# Minibinder variants against a Burkholderiales acyl carrier protein

The target is acyl carrier protein from Burkholderiales.

Target sequence: MNASPSQTASLQADTVSDWLVDYLARKLSIDPKKIDTEATFAEYGVDSMIAIVMSGDLSSWAACDLNPTALYEYPSISALSQHICELKGQGALAAGSMA

Starting binder sequence: SNEEAAIAKEMMEDFNALKKAAKKFIRKIKNGASREESLAIMAMLVEAVKDFEKVYGKHGTKYQKQINELKALIEEIKKLVMAQ

Structure prediction before any mutation:
């Protein structure tokens, strides 16, 4: 399972994306390998209930104060992940891989 | 049955998450959230409770207590937003 970053001030977008993939896979009972991170939440049948529940769990996990309306503005895993990363000051941070 | 127990567990998880979200939002309103932000979040929570009722109201009155509790939180939120 994805480790909680609740004590960190910053997150990598890939880490947030992985968490969201796992979350939606569990909520929708589908293979996480089949989730397209560019598809919209609406395409996966995420309604207002799931959006609120997910945004709350995401806020807790990421240690940020995410408004649920952000899912309207950033309606895919990739867009929302970038937004979370930018909120935590990670928008331009290079991946942890070594050259 | 095992199916009925699984549905009840999922209902309680969704109920507790929605209740937590509504209570957190009540605190945000009381702590000075803007009217525009408050209206937007209220609209989402109203729709979320409608979705909860759509999903869990299919089971007759079994989950009506939880539905009514969420509706009561929505009424409290409406009152607070109107008072802004």
């Amino acid at each position: 399972m994805n480790a909680s970053p609740s004590q960190t001030a910053s997150l990598q977008a890939d880490t947030v994306s992985d968490w969201l993939v796992d979350y939606l896979a569990r909520k929708l009972s589908i293979d996480p390998k089949k989730i397209d991170t560019e598809a919209t939440f609406a395409e996966y049948g995420v309604d207002s209930m799931i959006a609120i529940v997910m945004s709350g769990d995401l806020s807790s996990w990421a240690a940020c104060d995410l408004n649920p309306t952000a899912l309207y503005e950033y309606p895919s895993i990739s867009a929302l992940s970038q937004h979370i990363c930018e909120l935590k000051g990670q928008g331009a941070l290079a991946a942890g891989s070594m050259a | 049955s095992n199916e009925e127990a699984a549905i009840a567990k999922e209902m309680m998880e969704d109920f507790n998450a929605l209740k937590k979200a509504a209570k957190k939002f009540i605190r945000k309103i009381k702590n000075g959230a803007s009217r525009e932000e408050s209206l937007a979040i209220m609209a989402m929570l109203v729709e979320a409770v409608k979705d909860f009722e759509k999903v869990y109201g299919k089971h007759g009155t079994k989950y009506q207590k939880q539905i009514n509790e969420l509706k009561a939180l929505i009424e409290e939120i409406k009152k607070l937003v109107m008072a802004q």

All structures and outcomes here are computed predictions rather than measurements, and real binding may differ.

## Mutant 1: Glu47Gln

Glu47, on the binder's second helix, only grazes target Ser48. With glutamine in its place, predicted affinity rises, and this mutant becomes the baseline. Gln47 rests more fully against target Ser48. The mutation also removes a negative charge near target Asp47, so either closer packing or reduced repulsion could explain the gain.

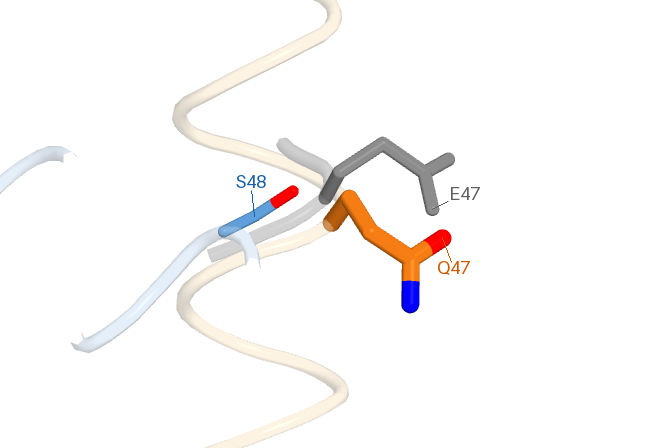
Glu47Gln beside target Ser48, with the old side chain in gray, the new one in orange and the target in blue. Throughout, dashed lines are the polar contacts of just the one model drawn; the text counts only contacts that most of the models share.

## Mutant 2: Asp51His

Binder Asp51, on helix 2, lies against target Asp47 despite their like charges and hydrogen-bonds to the backbone of target Ser48 and Met49. The histidine mutant is far inferior by the score and is set aside.

His51 hydrogen-bonds to target Asp47 and touches Met49, but the backbone bonds disappear. Binder Asp14 also loses contact with target Met49, as does binder Gln47 with target Ser48. The backbone bonds appear to be worth more than relief from charge repulsion.

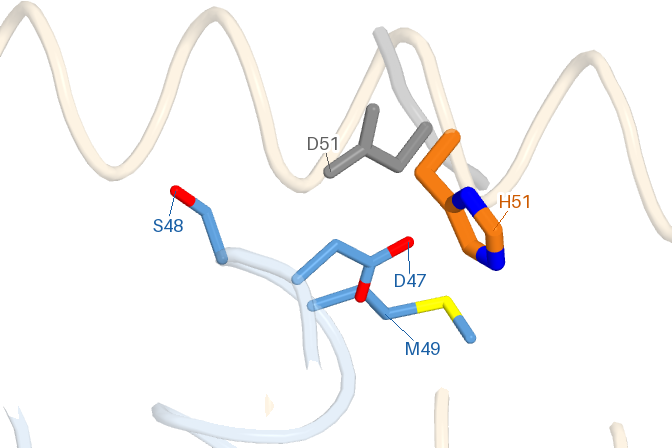
Asp51His with target Asp47, Ser48 and Met49.

## Mutant 3: Met44Trp

Met44, on binder helix 2, sits in a patch formed by target Ile52, Pro68, Thr69 and Tyr72. Tryptophan here is expected to reduce affinity sharply, so methionine stays.

Trp44 reaches target Ser48 and Ala51 and hydrogen-bonds to the Pro68 backbone, while binder Glu37 loses its bond to target Asn67. The rigid indole may be too bulky, making new contacts at the expense of the surrounding fit.

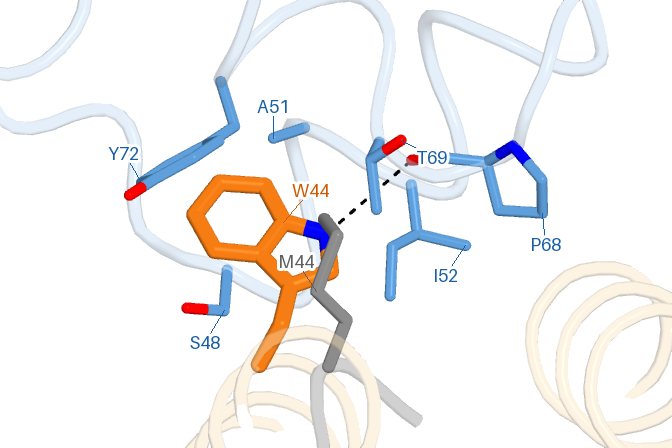
Met44Trp among target Ser48, Ala51, Ile52, Pro68, Thr69 and Tyr72.

## Mutant 4: Asn31Ala

Asn31, on binder helix 1, has no consistent contact with the target. Trimming it to alanine leaves predicted affinity about the same, and the baseline stands. Ala31 makes no lasting contact either, which probably explains why the amide is dispensable.

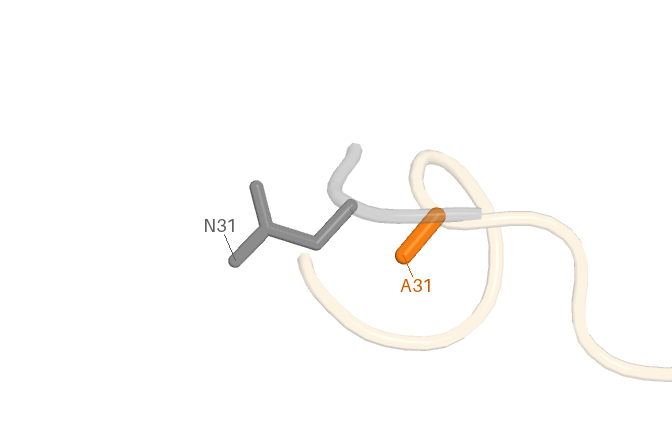
Asn31Ala, with no target residue near enough to be drawn.

## Mutant 5: Ala21Asp

The methyl group of Ala21, on binder helix 1, just reaches target Ile52. Predicted affinity falls steeply with aspartate, and the mutation is dropped.

Asp21 presses against target Ile52, as binder Ala48 now does too, and binder Lys28 gains a hydrogen bond to target Asn67. The likely cost is a carboxylate that sheds water against a hydrophobic side chain with no polar partner to compensate.

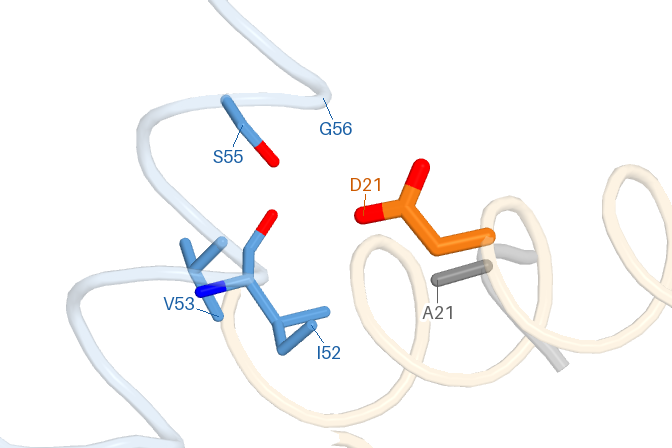
Ala21Asp near target Ile52, Val53, Ser55 and Gly56.

## Mutant 6: Glu37Leu

Glu37, on binder helix 2, hydrogen-bonds to Asn67 in a target loop. The leucine mutant is roughly level with the baseline by the score and is not kept.

Leu37 leans on target Asn67 without bonding to it. Binder Lys28 picks up a hydrogen bond to that asparagine, and binder Ile41 settles against target Pro68. These contacts may offset the loss, or the original bond may contribute little.

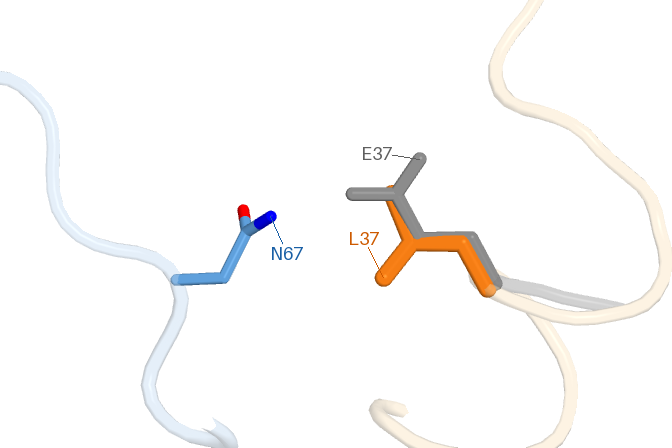
Glu37Leu beside target Asn67.

## Mutant 7: Met44Val

A short, branched valine replaces binder Met44, which touches target Ile52, Pro68, Thr69 and Tyr72. Predicted affinity holds about steady, and the baseline retains methionine.

Val44 keeps target Ile52 and Tyr72 but no longer reaches Pro68 or Thr69. Binder Ile41 gains contact with target Pro68, and binder Lys28 bonds to target Asn67, so the losses and gains plausibly cancel.

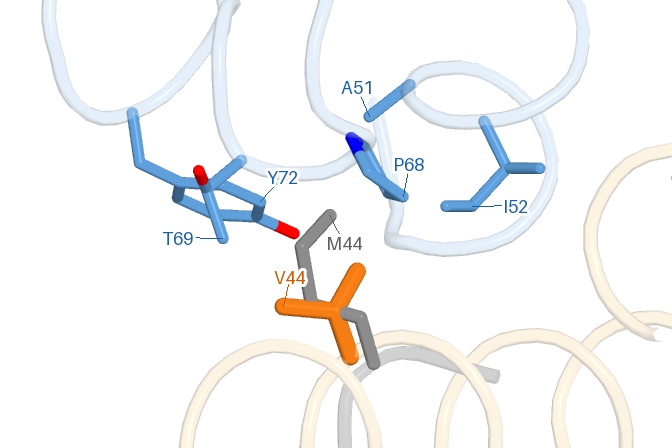
Met44Val with target Ala51, Ile52, Pro68, Thr69 and Tyr72.

## Mutant 8: Lys20Asn

Lys20, on binder helix 1, brushes target Ser60. Asparagine is expected to leave affinity essentially unchanged and is not carried forward. The shorter side chain has no stable target contact, suggesting that neither the lysine's reach nor its charge matters much.

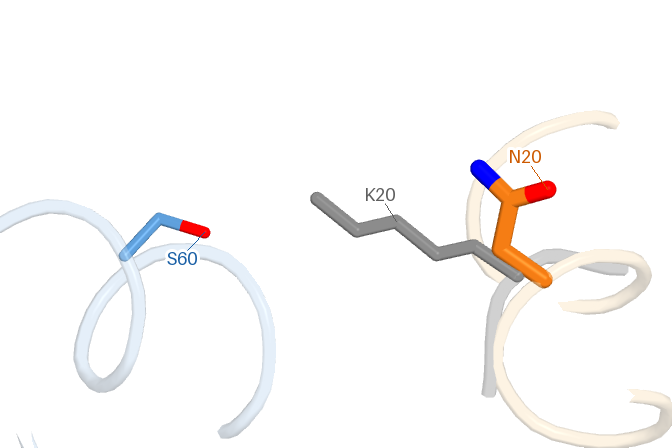
Lys20Asn near target Ser60.

## Mutant 9: Ala48Ile

Ala48, on binder helix 2, lies directly against target Ser48 and Met49. By the score, the isoleucine mutant is far inferior, and alanine remains.

The prediction does not place this binder reliably on the target, so no new contacts can be described. Judging from the alanine's surroundings, a large branched side chain probably has no room here.

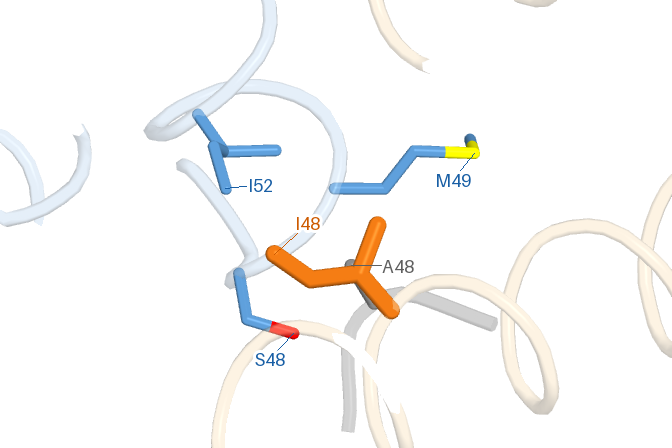
Ala48Ile with target Ser48, Met49 and Ile52.

## Mutant 10: Glu37Asn

Binder Glu37, the hydrogen-bond partner of target Asn67, becomes a shorter, neutral asparagine. There is no appreciable shift in predicted affinity, so the baseline is unchanged. Asn37 only skims target Asn67, while binder Ile41 gains contact with target Pro68. As with leucine, the glutamate's bond seems expendable.

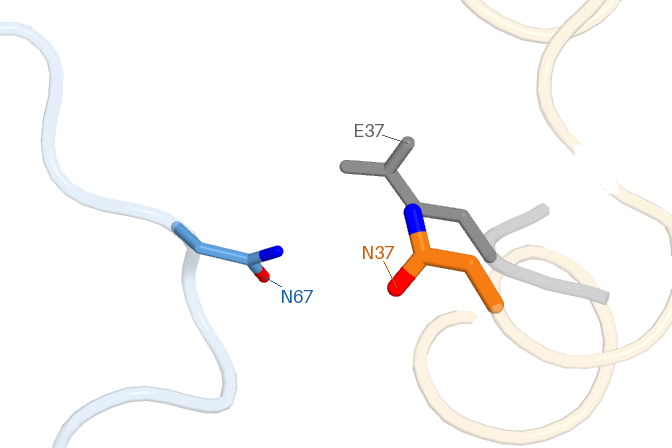
Glu37Asn beside target Asn67.

## Mutant 11: Asp51Leu

Leucine removes the carboxylate of binder Asp51, which sits beside target Asp47 and bonds to the backbone of target Ser48 and Met49. This mutation is expected to reduce affinity greatly and is discarded.

Leu51 touches target Asp47 and Met49, but its side chain cannot hydrogen-bond. Binder Asp14 loses target Met49, although binder Lys28 gains its bond to target Asn67. Target Ser48 and Met49 begin a helix, where exposed backbone NH groups favor a negatively charged acceptor. Aspartate likely caps that helix end in a way neither leucine nor histidine reproduces.

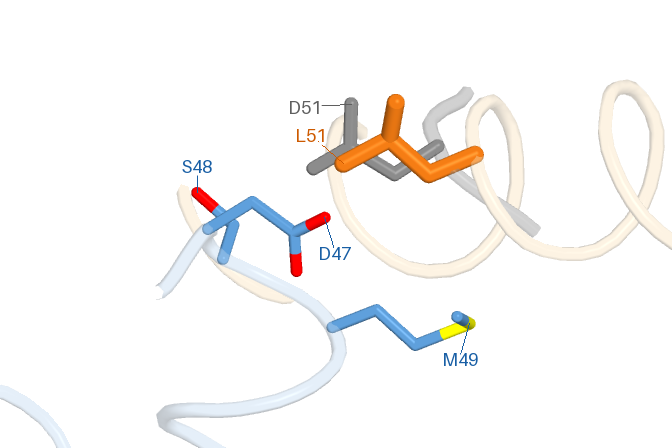
Asp51Leu with target Asp47, Ser48 and Met49.

## Mutant 12: Ala48Thr

Binder Ala48, tucked against target Ser48 and Met49, grows into a threonine. Predicted affinity falls by a wide margin, and the baseline keeps alanine.

Thr48 hydrogen-bonds to target Ser48 and touches Met49 and Ile52. Contacts shift elsewhere: binder Met44 replaces Gln47 against target Ser48, binder Lys28 bonds to target Asn67, and binder Asp14 loses its salt bridge with target Lys27. The charges of binder Asp51 and target Asp47 also separate. Such widespread change suggests that the added bulk nudges the binder out of position, consistent with the isoleucine result.

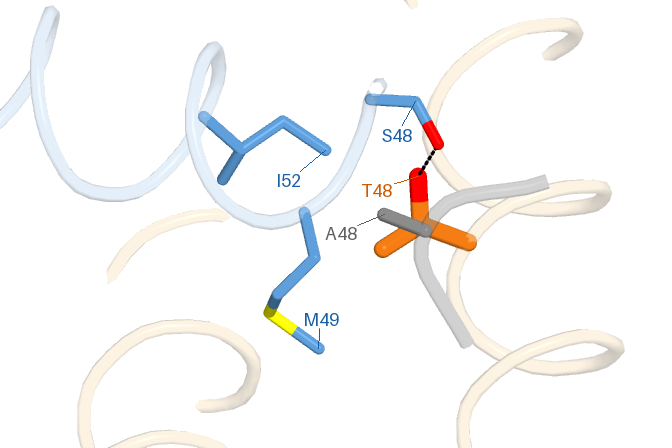
Ala48Thr with target Ser48, Met49 and Ile52.

## Mutant 13: Asp14Gln

Asp14, on binder helix 1, forms a salt bridge with target Lys27 and touches target Met49. The glutamine mutant is inferior by the score, so aspartate stays.

Gln14 preserves the Met49 contact but has no charge to pair with the lysine. Binder Leu18 also slips off target Met49, while binder Lys28 gains a bond to target Asn67. The missing salt bridge is the likeliest cause, perhaps compounded by looser packing.

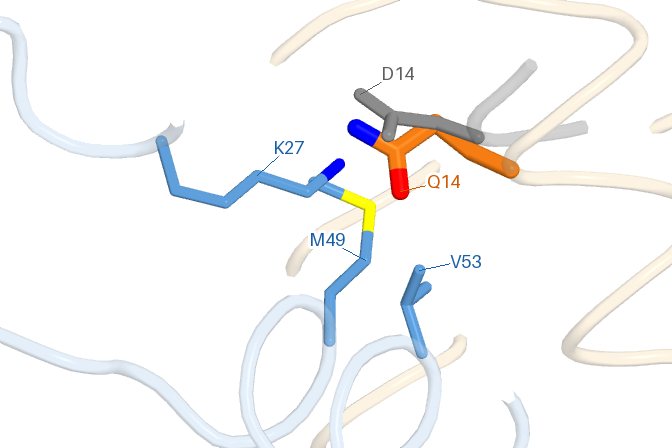
Asp14Gln with target Lys27, Met49 and Val53.

## Mutant 14: Val55Thr

Val55, on binder helix 2, makes only glancing contact with target Met49. Threonine, similar in shape but polar, gives about the same predicted affinity and is not adopted. Its contact is equally faint, so the position is probably too peripheral for the hydroxyl to matter.

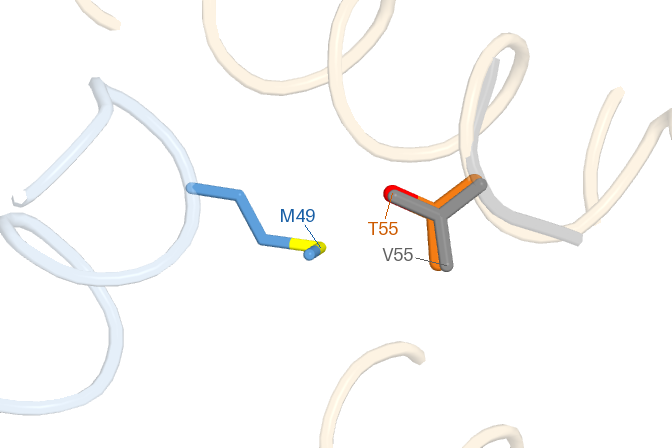
Val55Thr near target Met49.

## Mutant 15: Ala48Gly

Glycine deletes the methyl group that binder Ala48 holds against target Ser48 and Met49. The mutation is expected to enhance affinity, and it joins Gln47 in the baseline.

Gly48 only lightly touches target Ser48, Met49 and Ile52. Binder Lys28 bonds to target Asn67, but that bond also appears in neutral and inferior mutants, making it a weak explanation. Together with the threonine and isoleucine results, the gain suggests a tight spot where removing the side chain lets the helices seat more comfortably, despite glycine's usual cost to helix stability.

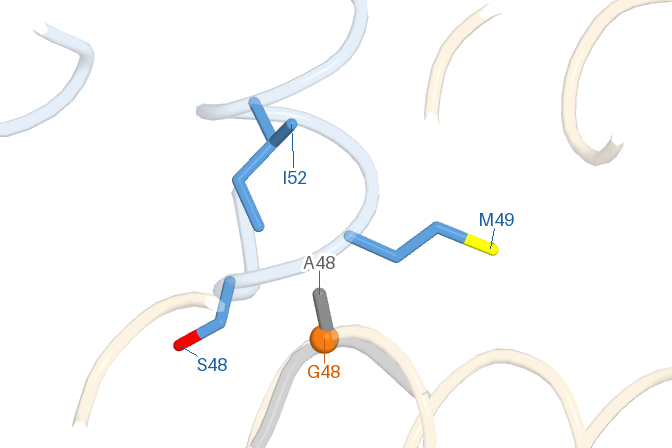
Ala48Gly with target Ser48, Met49 and Ile52.

## Mutant 16: Glu37Asp

Binder Glu37 still hydrogen-bonds to target Asn67, and aspartate keeps its charge on a shorter side chain. The mutant is comparable to the new baseline by the score and is not retained. Asp37 has no persistent target contact, further evidence that this bond adds little.

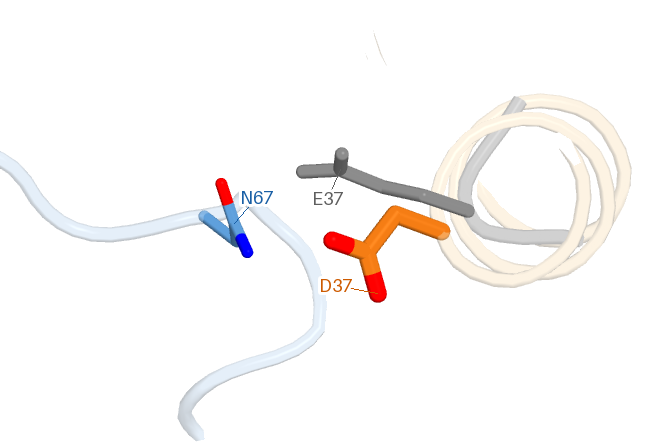
Glu37Asp near target Asn67.

## Mutant 17: Leu18Val

Leu18, on binder helix 1, rests on target Met49 and Ile52. Predicted affinity scarcely moves with valine, and leucine stays. Val18 merely grazes target Met49, Ile52 and Val53. The contacts do not explain why this thinner packing is tolerated.

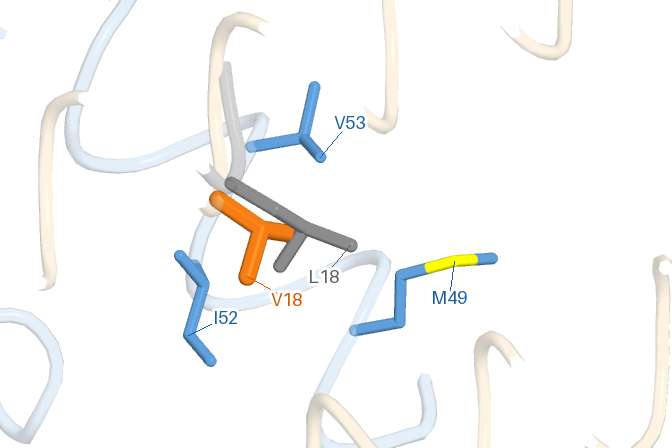
Leu18Val with target Met49, Ile52 and Val53.

## Mutant 18: Asp51Glu

Glutamate adds a methylene to binder Asp51, which bonds to the backbone of target Ser48 and Met49 while lying against target Asp47. Predicted affinity falls, and the baseline keeps aspartate.

Glu51 remains beside the like-charged target Asp47 but loses the backbone bonds, while binder Ile41 gains contact with target Asn67. Charge alone is apparently insufficient: the carboxylate seems to need aspartate's shorter reach to meet the helix end.

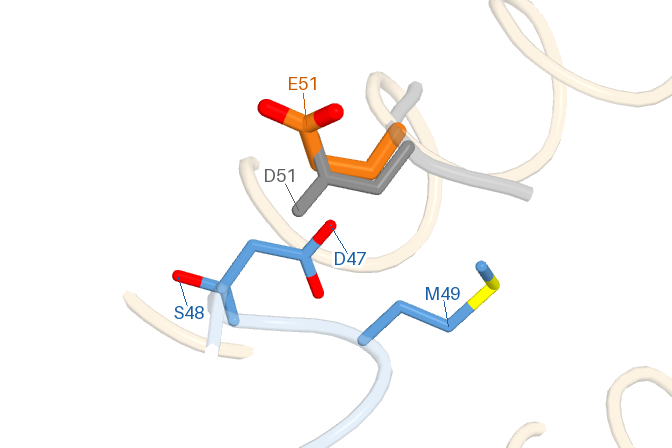
Asp51Glu with target Asp47, Ser48 and Met49.

## Mutant 19: Met44Val

Valine again replaces binder Met44, now in the Gly48 baseline, where the methionine touches target Ala51 as well as Ile52, Pro68, Thr69 and Tyr72. The mutant is superior by the score and becomes the baseline.

Val44 gives up target Ala51 but holds Ile52, Pro68, Thr69 and Tyr72, whereas alongside binder Ala48 it reaches only Ile52 and Tyr72. Binder positions 44 and 48 lie one helical turn apart, so glycine may let the helix approach closely enough for a short side chain to cover the patch. A mutation that is neutral in one background can thus help in another.

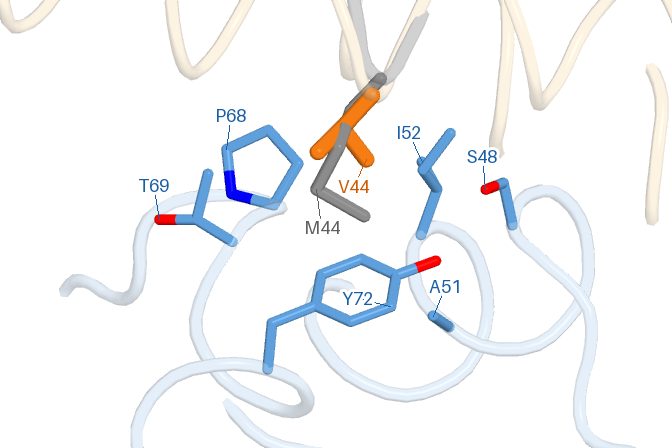
Met44Val with target Ser48, Ala51, Ile52, Pro68, Thr69 and Tyr72.

## The final design

The best design overall carries Glu47Gln, Ala48Gly and Met44Val, all on binder helix 2. It is far superior to the starting design by the score, and its interface is predicted with confidence.

Final binder sequence: SNEEAAIAKEMMEDFNALKKAAKKFIRKIKNGASREESLAIMAVLVQGVKDFEKVYGKHGTKYQKQINELKALIEEIKKLVMAQ

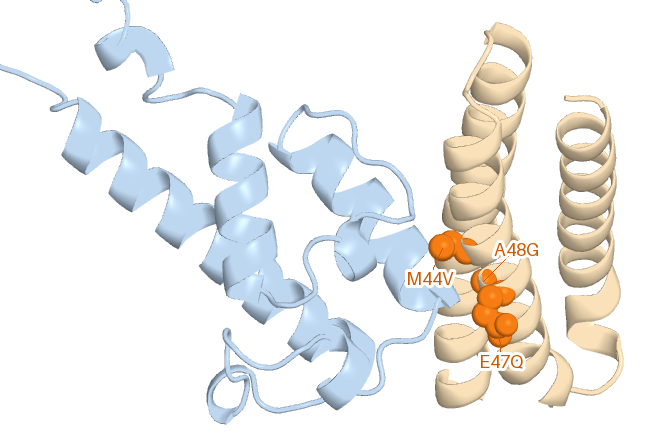
The final complex, with the target in pale blue, the binder in pale orange and the side chains that differ from the start as orange spheres.

## What this target wants from a binder

The predictions favor a binder helix that sits close to the target helix beginning at Ser48 and Met49. Aspartate at binder position 51 accepts hydrogen bonds from that backbone and is preferred over histidine, leucine and even glutamate, despite the nearby target Asp47. Binder position 48 does best with no side chain, and position 47 with neutral glutamine rather than glutamate. At binder position 44, the target patch of Ile52, Pro68, Thr69 and Tyr72 suits a modest hydrophobic residue, with valine ahead of methionine once Gly48 is present.

On binder helix 1, the predictions favor Asp14 paired with target Lys27, and alanine over aspartate at position 21, facing target Ile52. In the final model, binder Ala17, Leu18, Leu45, Phe52 and Tyr56 cover target Met49, Ile52 and Val53. Binder Lys24, Lys28 and Ile41 meet the target loop at Asp65, Asn67 and Pro68. Of these supporting residues only Leu18 is varied, and it accepts valine. Binder positions 20, 31, 37 and 55 also tolerate the substitutions tried.

The changes to avoid, by these predictions, are added bulk at binder position 48, tryptophan at 44, a carboxylate at 21, and loss of the aspartate at 14 or 51. Extra contacts are no guarantee of higher predicted affinity here, where a close, uncrowded fit appears to matter more.